The target is a DUF6626 family protein from Alteromonadales, or possibly one domain of it. The binder is a nanobody of 122 residues, and numbering runs sequentially along each chain rather than following an antibody scheme.

Target sequence: MQLQDVYAQLKSMNLCKSKYQFSSEFLGMSKGYYSSVVLTRNDKPSICVLSILEYTLKVLASANNGSKNMIAFGSQNKLLWLAEQVRFLIDENCRSRKRKVYSF

Starting nanobody: QVQLQESGGGSVQAGGSLTLSCAASGYTFSKSSMGWFRQAPGKENEGVAAIYSYRGHTTYADSVKGRFTISRDNAKDTVYLRMNSLKPEDTAIYYCASGSLNPKTGEQEFYWGQGTQVTVSS

The predicted pose of the binder on its target:
Amino acid sequence: MQLQDVYAQLKSMNLCKSKYQFSSEFLGMSKGYYSSVVLTRNDKPSICVLSILEYTLKVLASANNGSKNMIAFGSQNKLLWLAEQVRFLIDENCRSRKRKVYSF
Amino acid sequence: QVQLQESGGGSVQAGGSLTLSCAASGYTFSKSSMGWFRQAPGKENEGVAAIYSYRGHTTYADSVKGRFTISRDNAKDTVYLRMNSLKPEDTAIYYCASGSLNPKTGEQEFYWGQGTQVTVSS
Repeated sequence: MQLQDVYAQLKSMNLCKSKYQFSSEFLGMSKGYYSSVVLTRNDKPSICVLSILEYTLKVLASANNGSKNMIAFGSQNKLLWLAEQVRFLIDENCRSRKRKVYSF
Repeated sequence: QVQLQESGGGSVQAGGSLTLSCAASGYTFSKSSMGWFRQAPGKENEGVAAIYSYRGHTTYADSVKGRFTISRDNAKDTVYLRMNSLKPEDTAIYYCASGSLNPKTGEQEFYWGQGTQVTVSS
């Protein structure tokens, strides 16, 4: 799962309405970051940016009491799963940096 | 075929204890999140407890916190609801539910058991 898939899932859940909101409220960057740096320039987000996204997803998951009803159960389940997917992206970036340091 | 089978319901006096079980088959249990829901006579269906596949995170309804405990045994494909200090207002049909996410699409599928009756007498 890629960062663009995370954005699409949040939009389908009506938790994120625009790329500007995604950049500022979920990634902790300027409003144009996602569209310009990620989508247009195809630059990979830093581990710091991805960690902010993971944290924000966990905060949103905690705001839903998944024991309220099936909708809340489903929402909390999907948000926790998205946070796990972001953790996998962080881990891959860490492995990639480690390989680069030891490639000599 | 996905199947969820509840057991352990019955009648008990107020202050008593029961443990509900939900045996799952026909899918990958360790990758699903599990929940317990209940419907009392004349009331809407409400959530009781959930245990998520993500790190085993648990949640509880405020009305059952400190009295009920959800747990899972992935070796037996079973989720449990231990109910202590039962009250007459806990009387309901209890349903086990499962939520699975497709890792490629993020689509969720939900499955329900048939329910088991819990009756708590004064």

The site centres on a helical stretch of the target that includes Phe73, Asn77, Leu80 and Trp81, along with the preceding loop around Ser67. The nanobody meets it with its three CDR loops and part of its framework. All structures and effects on binding here come from computer predictions, and none has been measured. Each variant is compared with the working design, the best one so far.

We begin with His57 to Glu in the nanobody's CDR2, where the histidine rests against the target's Leu80. In this variant, the predicted interaction with the target is roughly preserved. Glutamate also lies against Leu80, so that contact does not seem to need a ring, though the binder's Thr59 loses a hydrogen bond to the target's Ser67. The working design keeps His57.

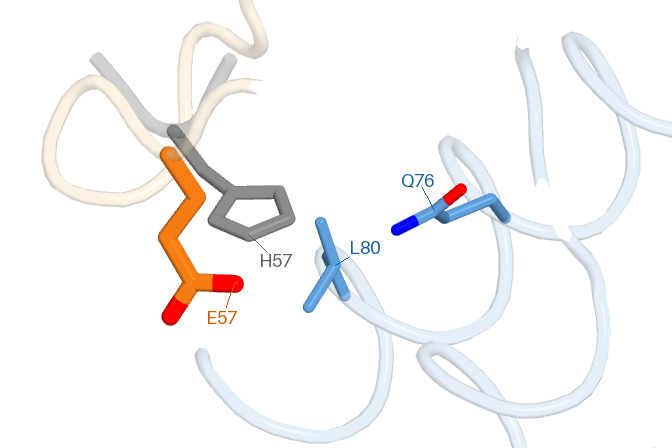
His57 to Glu beside the target's Gln76 and Leu80, with the old side chain in gray, the new one in orange and target residues in blue. Dashes in these pictures mark polar contacts in a single prediction; the description keeps to bonds found in a majority of the models.

The next variant combines Ser33 to Ala in CDR1 with Ser98 to Asn and Gly99 to Glu in CDR3. Ser33 touches the target's Phe73 and hydrogen-bonds to Asn77, while Ser98 grazes Phe73 and Gly99 grazes both. Here is the computed call: binding is down. Alanine cannot make the serine's hydrogen bond, and although Glu99 forms one to Asn77, the binder's Gln108 loses its own. Disturbed bonding around Asn77 may be the cost, but the edits cannot be judged separately.

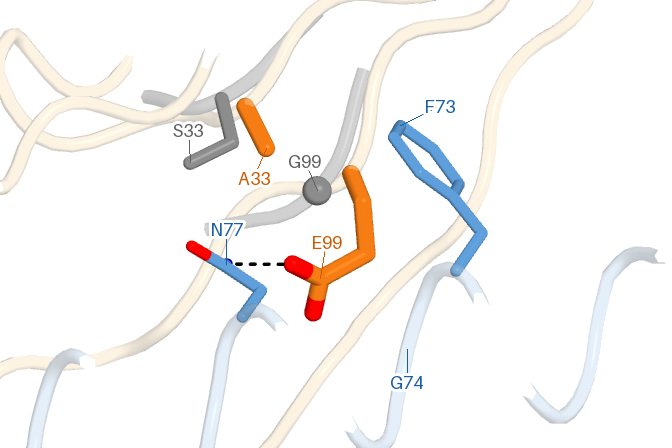
Gly99 to Glu and Ser33 to Ala near the target's Phe73, Gly74 and Asn77.

Ser33 to Met changes only that small residue facing Phe73 and Asn77. This variant's predicted binding is far weaker than the working design's. Methionine touches both target residues but gives up the hydrogen bond, and the binder's Tyr52 comes off Phe73. The longer side chain probably crowds its neighbours.

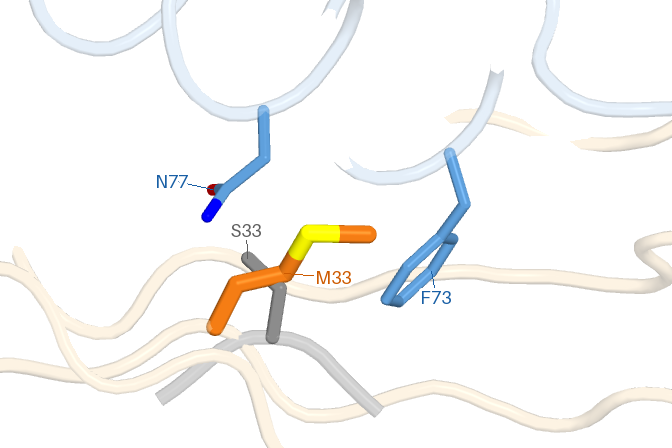
Ser33 to Met with the target's Phe73 and Asn77.

In CDR2, Ala50 to Tyr, Tyr52 to Gln and Thr59 to Gln come together. Ala50 sits on the target's Phe73, and Thr59 hydrogen-bonds to Ser67. Tyr52 lies across Phe73, Gln76, Asn77 and Leu80, with a hydrogen bond to Gln76. Against the working design, predicted binding is judged far worse. No reliable placement emerges, so there are no new contacts to interpret. Added bulk at 50 and the missing ring at 52 are both plausible causes.

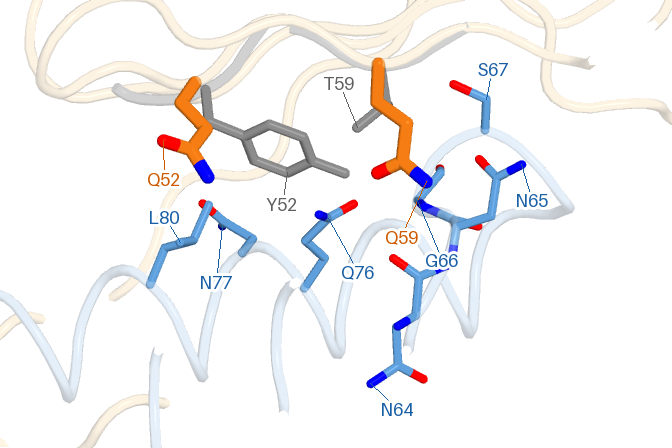
Tyr52 to Gln and Thr59 to Gln, laid onto the earlier design's pose, near the target's Ser67, Gln76, Asn77 and Leu80.

Tyr54 to Lys replaces a CDR2 ring that leans on the target's Lys58, Leu80 and Glu84. In this binder, the edit is predicted to reduce binding. Lysine keeps only the Glu84 contact. An opposite charge there apparently cannot make up for the lost nonpolar surface against Leu80.

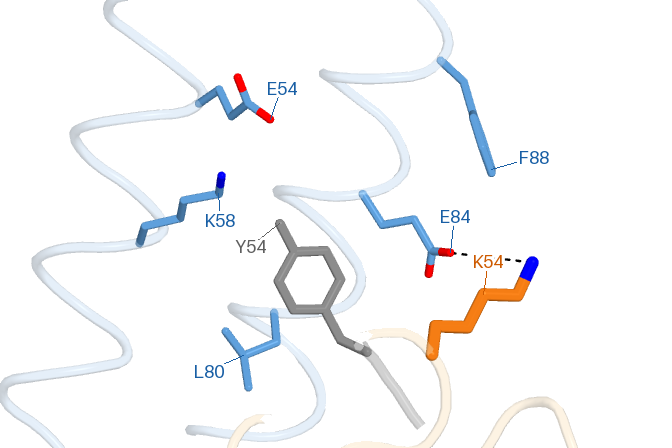
Tyr54 to Lys among the target's Lys58, Leu80 and Glu84.

Gln108 to Tyr alters a CDR3 residue that nestles against the target's Gly74 and hydrogen-bonds to its backbone and to Asn77. With this edit applied, binding is expected to be greatly reduced. The nanobody's position becomes too uncertain to read contacts from. A rigid ring probably cannot reproduce the fit and bonding of glutamine's slim amide.

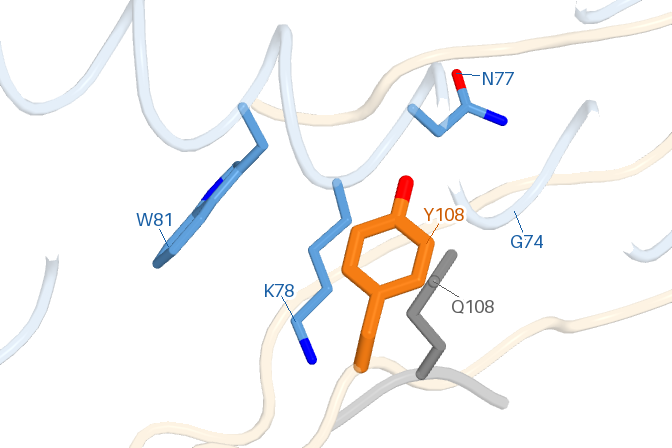
Gln108 to Tyr by the target's Gly74, Asn77 and Lys78.

Arg55 to Tyr removes a positive charge in CDR2 that sits close to the target's Lys58 and Arg87, both also positive. In this variant, the modelled interaction is strengthened. Tyrosine settles against Lys58, Ala83 and Glu84, and hydrogen-bonds to Glu54 and the backbone of Ala83 and Glu84. The neighbouring binder residue, Tyr54, now reaches the target's Trp81. The likely explanation is that repulsion has given way to a ring that can both pack and bond. Tyr55 joins the working design.

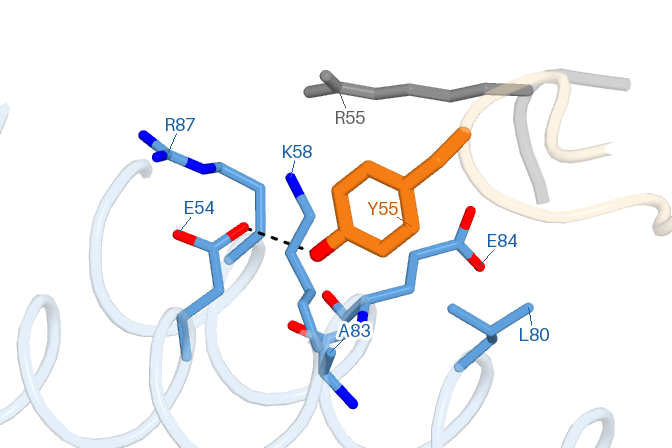
Arg55 to Tyr among the target's Glu54, Lys58, Ala83, Glu84 and Arg87.

Another variant brings together Tyr54 to Leu, Gly99 to Ile and Gly106 to Pro. Tyr54 covers the target's Leu80, Trp81 and Glu84, Gly99 skims Phe73 and Asn77, and Gly106 in CDR3 makes a backbone hydrogen bond to Lys78. The prediction this time is that binding is down. Leu54 keeps the same partners, Ile99 presses on Phe73 and Asn77, and Pro106 touches Gln9 and Trp81. However, the Lys78 bond disappears, as do the binder's Tyr55 bonds to Glu54 and Ala83. Those losses may outweigh the added packing, though no single edit can be blamed.

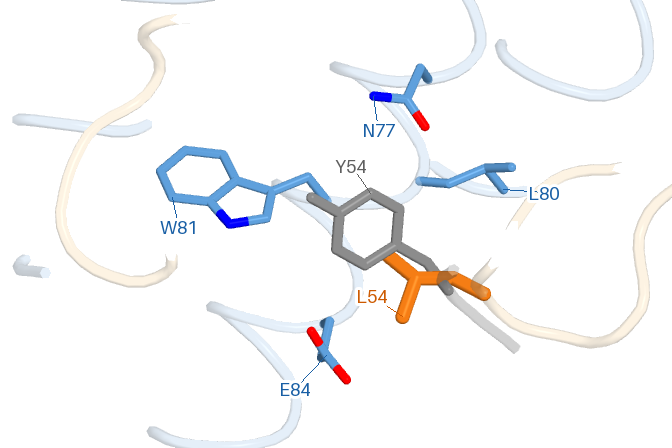
Tyr54 to Leu against the target's Leu80, Trp81 and Glu84.

Leu101 to Ile reshapes a CDR3 side chain lying on the target's Lys78 and Trp81. Its predicted binding is stronger than that of the working design. Isoleucine holds both contacts and also reaches Asn77. With size and hydrophobicity unchanged, branching nearer the backbone may simply fit this surface better. Ile101 is carried forward.

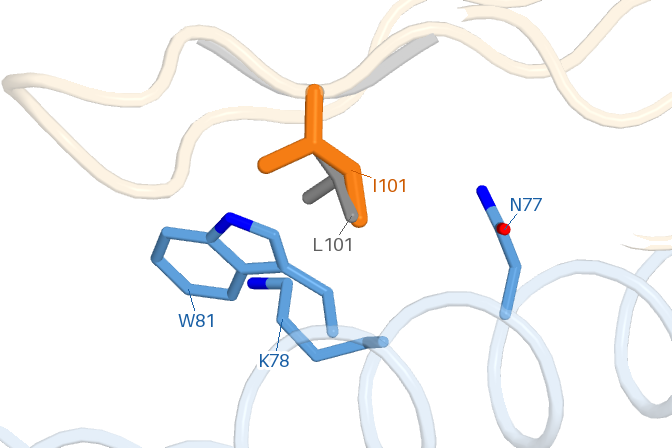
Leu101 to Ile with the target's Asn77, Lys78 and Trp81.

Gly106 to Met adds a side chain where the binder has only a backbone hydrogen bond to the target's Lys78. Compared with the working design, computed binding is judged about equivalent. Methionine keeps that bond and stretches to Met1, Asp5, Gln9 and Trp81. The contacts do not explain why this extra reach brings no clear gain, and Gly106 stays.

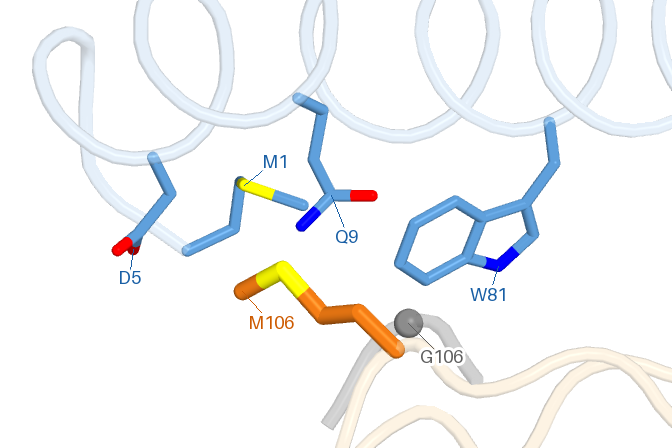
Gly106 to Met with the target's Met1, Asp5, Gln9 and Trp81.

Next come Ser33 to Glu, Tyr52 to Phe and Gly99 to Ser. All three original residues face the target's Phe73 and Asn77, with Ser33 hydrogen-bonded to Asn77 and Tyr52 to Gln76. Together, the edits are predicted to reduce binding sharply. The nanobody shifts, and Glu33 bonds to the backbone of Gly74, Gln76 and Asn77. Phe52 retains only Gln76, while Ser99 touches Phe73 and makes a backbone bond to Asn77. In the framework, Phe37 leaves the target's Asn69 and Met70, and Gly47 loses its bond to Ser67. The new bonds seem a poor trade for the original seating.

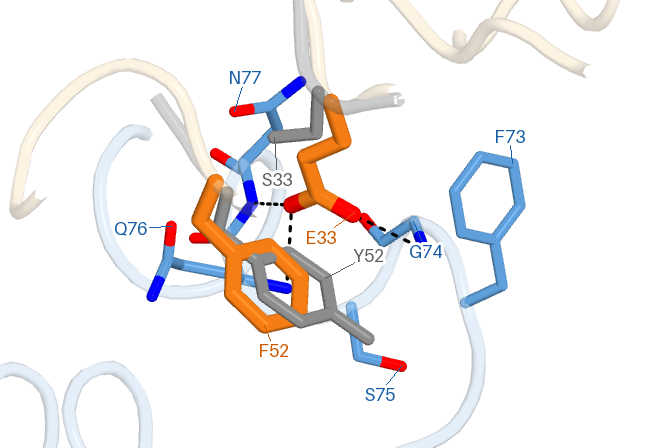
Ser33 to Glu and Tyr52 to Phe, with the old binder laid onto the new pose, near the target's Phe73, Gly74, Gln76 and Asn77.

Ala50 to Ser adds a hydroxyl to the small CDR2 residue on the target's Phe73. With it applied, binding is expected to be roughly maintained. Serine makes the same contact, suggesting that a small polar group fits but adds little. Ala50 remains.

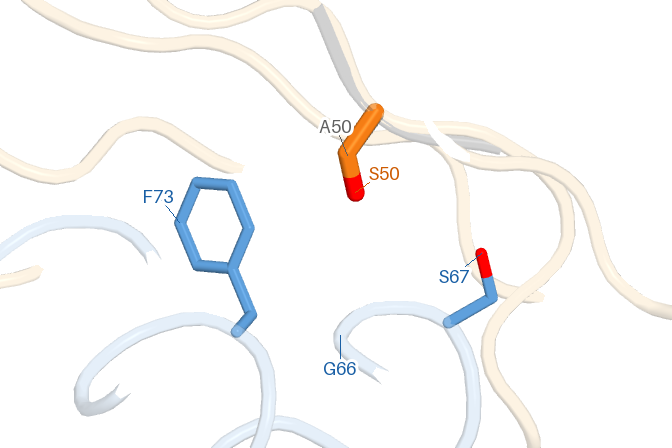
Ala50 to Ser near the target's Gly66, Ser67 and Phe73.

Gly99 to Val puts a branched side chain where the binder only brushes the target's Phe73 and Asn77. In this variant, the predicted interaction is about preserved. Valine sits against both, but the binder's Phe110 loses touch with Phe73, so one contact may just replace another. The edit is not adopted here.

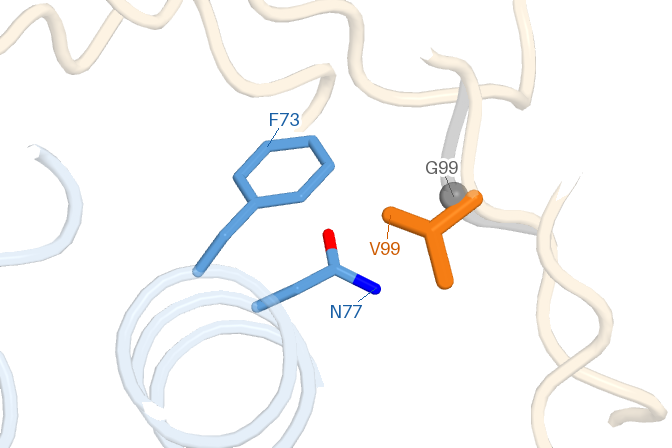
Gly99 to Val with the target's Phe73 and Asn77.

Gly99 to Val is then combined with Tyr52 to Phe and Ile101 to Pro. Beside the glycine's light contacts, Tyr52 hydrogen-bonds to the target's Gln76, and Ile101 spans Asn77, Lys78 and Trp81. The computed call is that binding is down. Val99 packs as before, Phe52 keeps its packing without the hydrogen bond, and Pro101 touches only Trp81. The binder's Gly106 also loses its bond to Lys78. Since valine alone is neutral, the missing hydroxyl or the proline is the likelier cause.

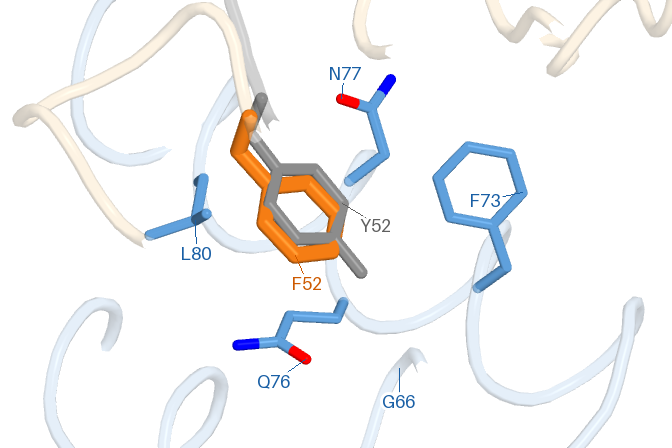
Tyr52 to Phe beside the target's Phe73, Gln76, Asn77 and Leu80.

Ser33 to Glu now appears alone, replacing the serine that touches the target's Phe73 and bonds to Asn77. Predicted binding is far weaker than the working design's. The nanobody shifts again, Glu33 makes the same backbone bonds, and the binder's Tyr52 loses Phe73. This edit is thus enough to move the pose. Taken with methionine, it suggests that position 33 has little room for a long side chain, charged or not.

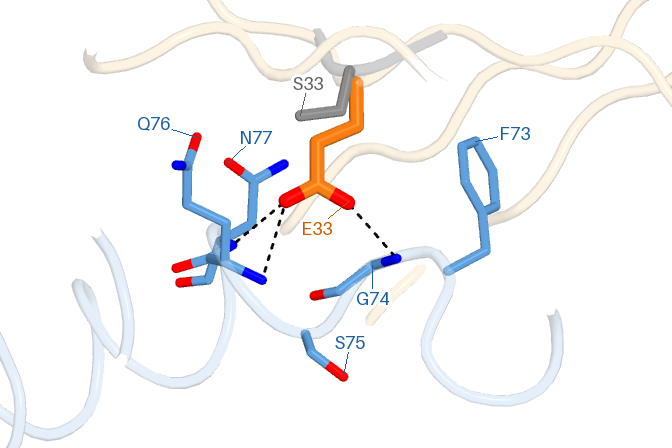
Ser33 to Glu, with the old binder laid onto the new pose, near the target's Phe73, Gly74, Gln76 and Asn77.

His57 to Glu, Gly99 to Val and Gly106 to Met now go in together. The original residues respectively touch the target's Leu80, skim Phe73 and Asn77, and bond to Lys78 through the backbone. Against the working design, predicted binding is judged better. Each new residue makes the contacts it made alone. The binder's Gln108 gains contact with Lys78, while Ile101 leaves Asn77 and Phe110 leaves Phe73. No edit clearly helped by itself, so small benefits may be adding up, though the contacts do not settle it. All three enter the working design.

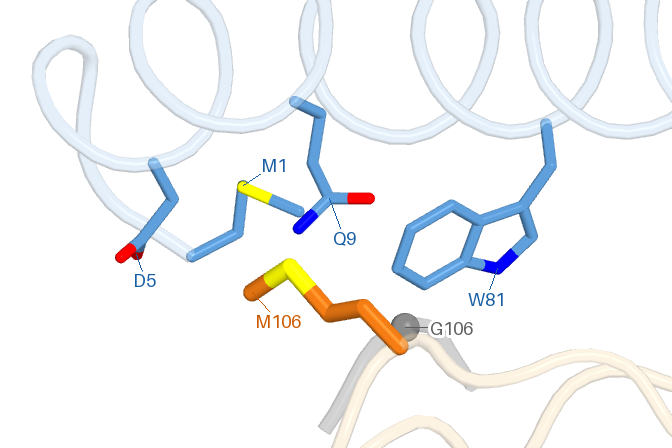
Gly106 to Met next to the target's Met1, Asp5, Gln9 and Trp81.

Ser33 to Tyr, Ala97 to Val and Ile101 to Phe each add bulk. Ser33 meets the target's Phe73 and Asn77, Ala97 in CDR3 grazes Met70 and Phe73, and Ile101 lies on Lys78 and Trp81. In this binder, the edits are predicted to reduce binding greatly. Tyr33 touches only Asn77, without a hydrogen bond, Val97 meets Phe73, and Phe101 keeps isoleucine's partners. The binder's Tyr54 comes away from Leu80 and Trp81. Crowding at 33 would fit the earlier results, but the other edits may contribute.

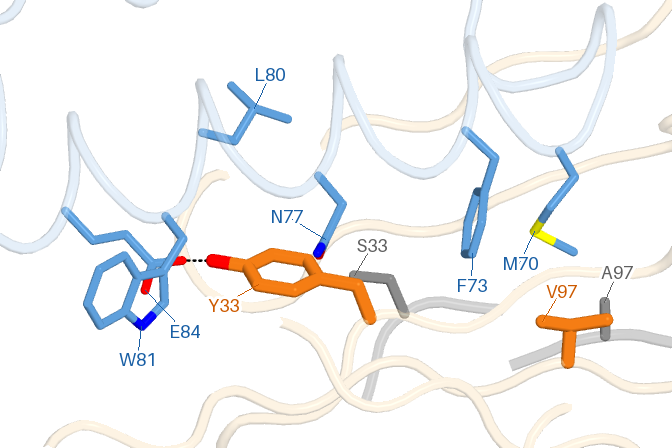
Ser33 to Tyr and Ala97 to Val near the target's Met70, Phe73 and Asn77.

Thr59 to Val swaps a hydroxyl for a methyl in CDR2, where the threonine now only skirts the target's Asn65, Gly66, Ser67 and Gln76. With this edit, binding is expected to be about maintained. Valine rests on Gly66 and Ser67, and the binder's Tyr52 gains a bond to the backbone of Phe73. The hydroxyl appears dispensable, but with no clear gain Thr59 stays.

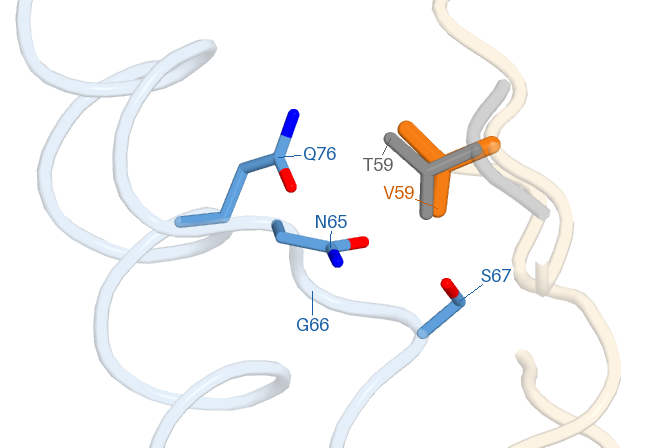
Thr59 to Val by the target's Asn65, Gly66, Ser67 and Gln76.

Ile101 to Trp puts a large ring in place of the side chain lying on the target's Lys78 and Trp81. In this variant, the modelled interaction is weakened. Tryptophan reaches the same partners, but the binder's Met106 loses Met1, Asp5 and its backbone bond to Lys78. The extra bulk probably displaces that part of CDR3, and Ile101 is retained.

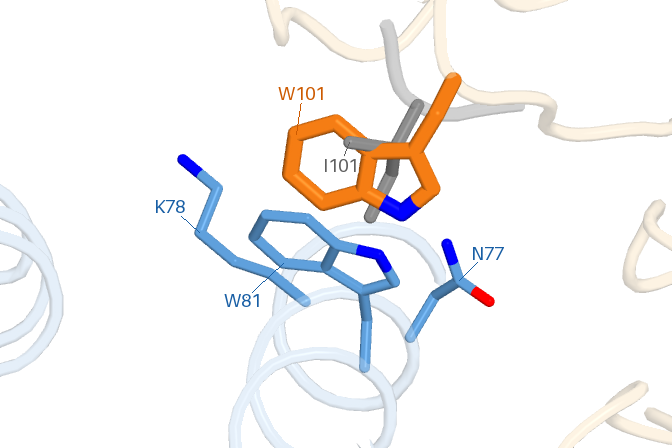
Ile101 to Trp with the target's Asn77, Lys78 and Trp81.

The best design overall carries Arg55 to Tyr, His57 to Glu, Gly99 to Val, Leu101 to Ile and Gly106 to Met. Its interface is modelled with confidence, and its predicted binding is far better than the starting nanobody's.

Final nanobody: QVQLQESGGGSVQAGGSLTLSCAASGYTFSKSSMGWFRQAPGKENEGVAAIYSYYGETTYADSVKGRFTISRDNAKDTVYLRMNSLKPEDTAIYYCASVSINPKTMEQEFYWGQGTQVTVSS

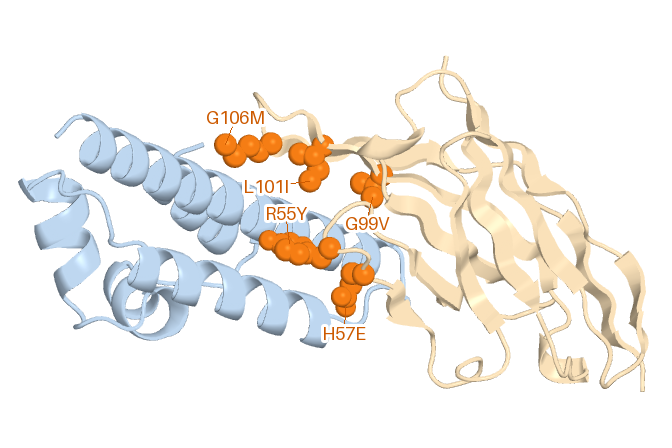
The whole final complex, with the target in pale blue, the binder in pale orange and side chains that differ from the start as orange spheres.

For this target, the predictions favor a close fit around Phe73 and Asn77, with a small hydrogen-bonding serine at binder position 33, tyrosine at 52 and glutamine at 108. They favor rings further along the helix: tyrosine at 54 over the target's Leu80 and Trp81, and tyrosine at 55 by its Glu54, Lys58 and Glu84. Position 101 does best with a compact, branched hydrophobic residue against Lys78 and Trp81, while Glu57, Val99 and Met106 help as a group. Binder positions 50 and 59 tolerate conservative swaps.

The framework's contacts persist from the starting design to the best one, with Phe37 and Trp112 on the target's Met70 and backbone hydrogen bonds to its Ser67 and Lys68. The predictions argue against long or bulky side chains at binder position 33, positive charge at 54 or 55, and large rings at 101 or 108.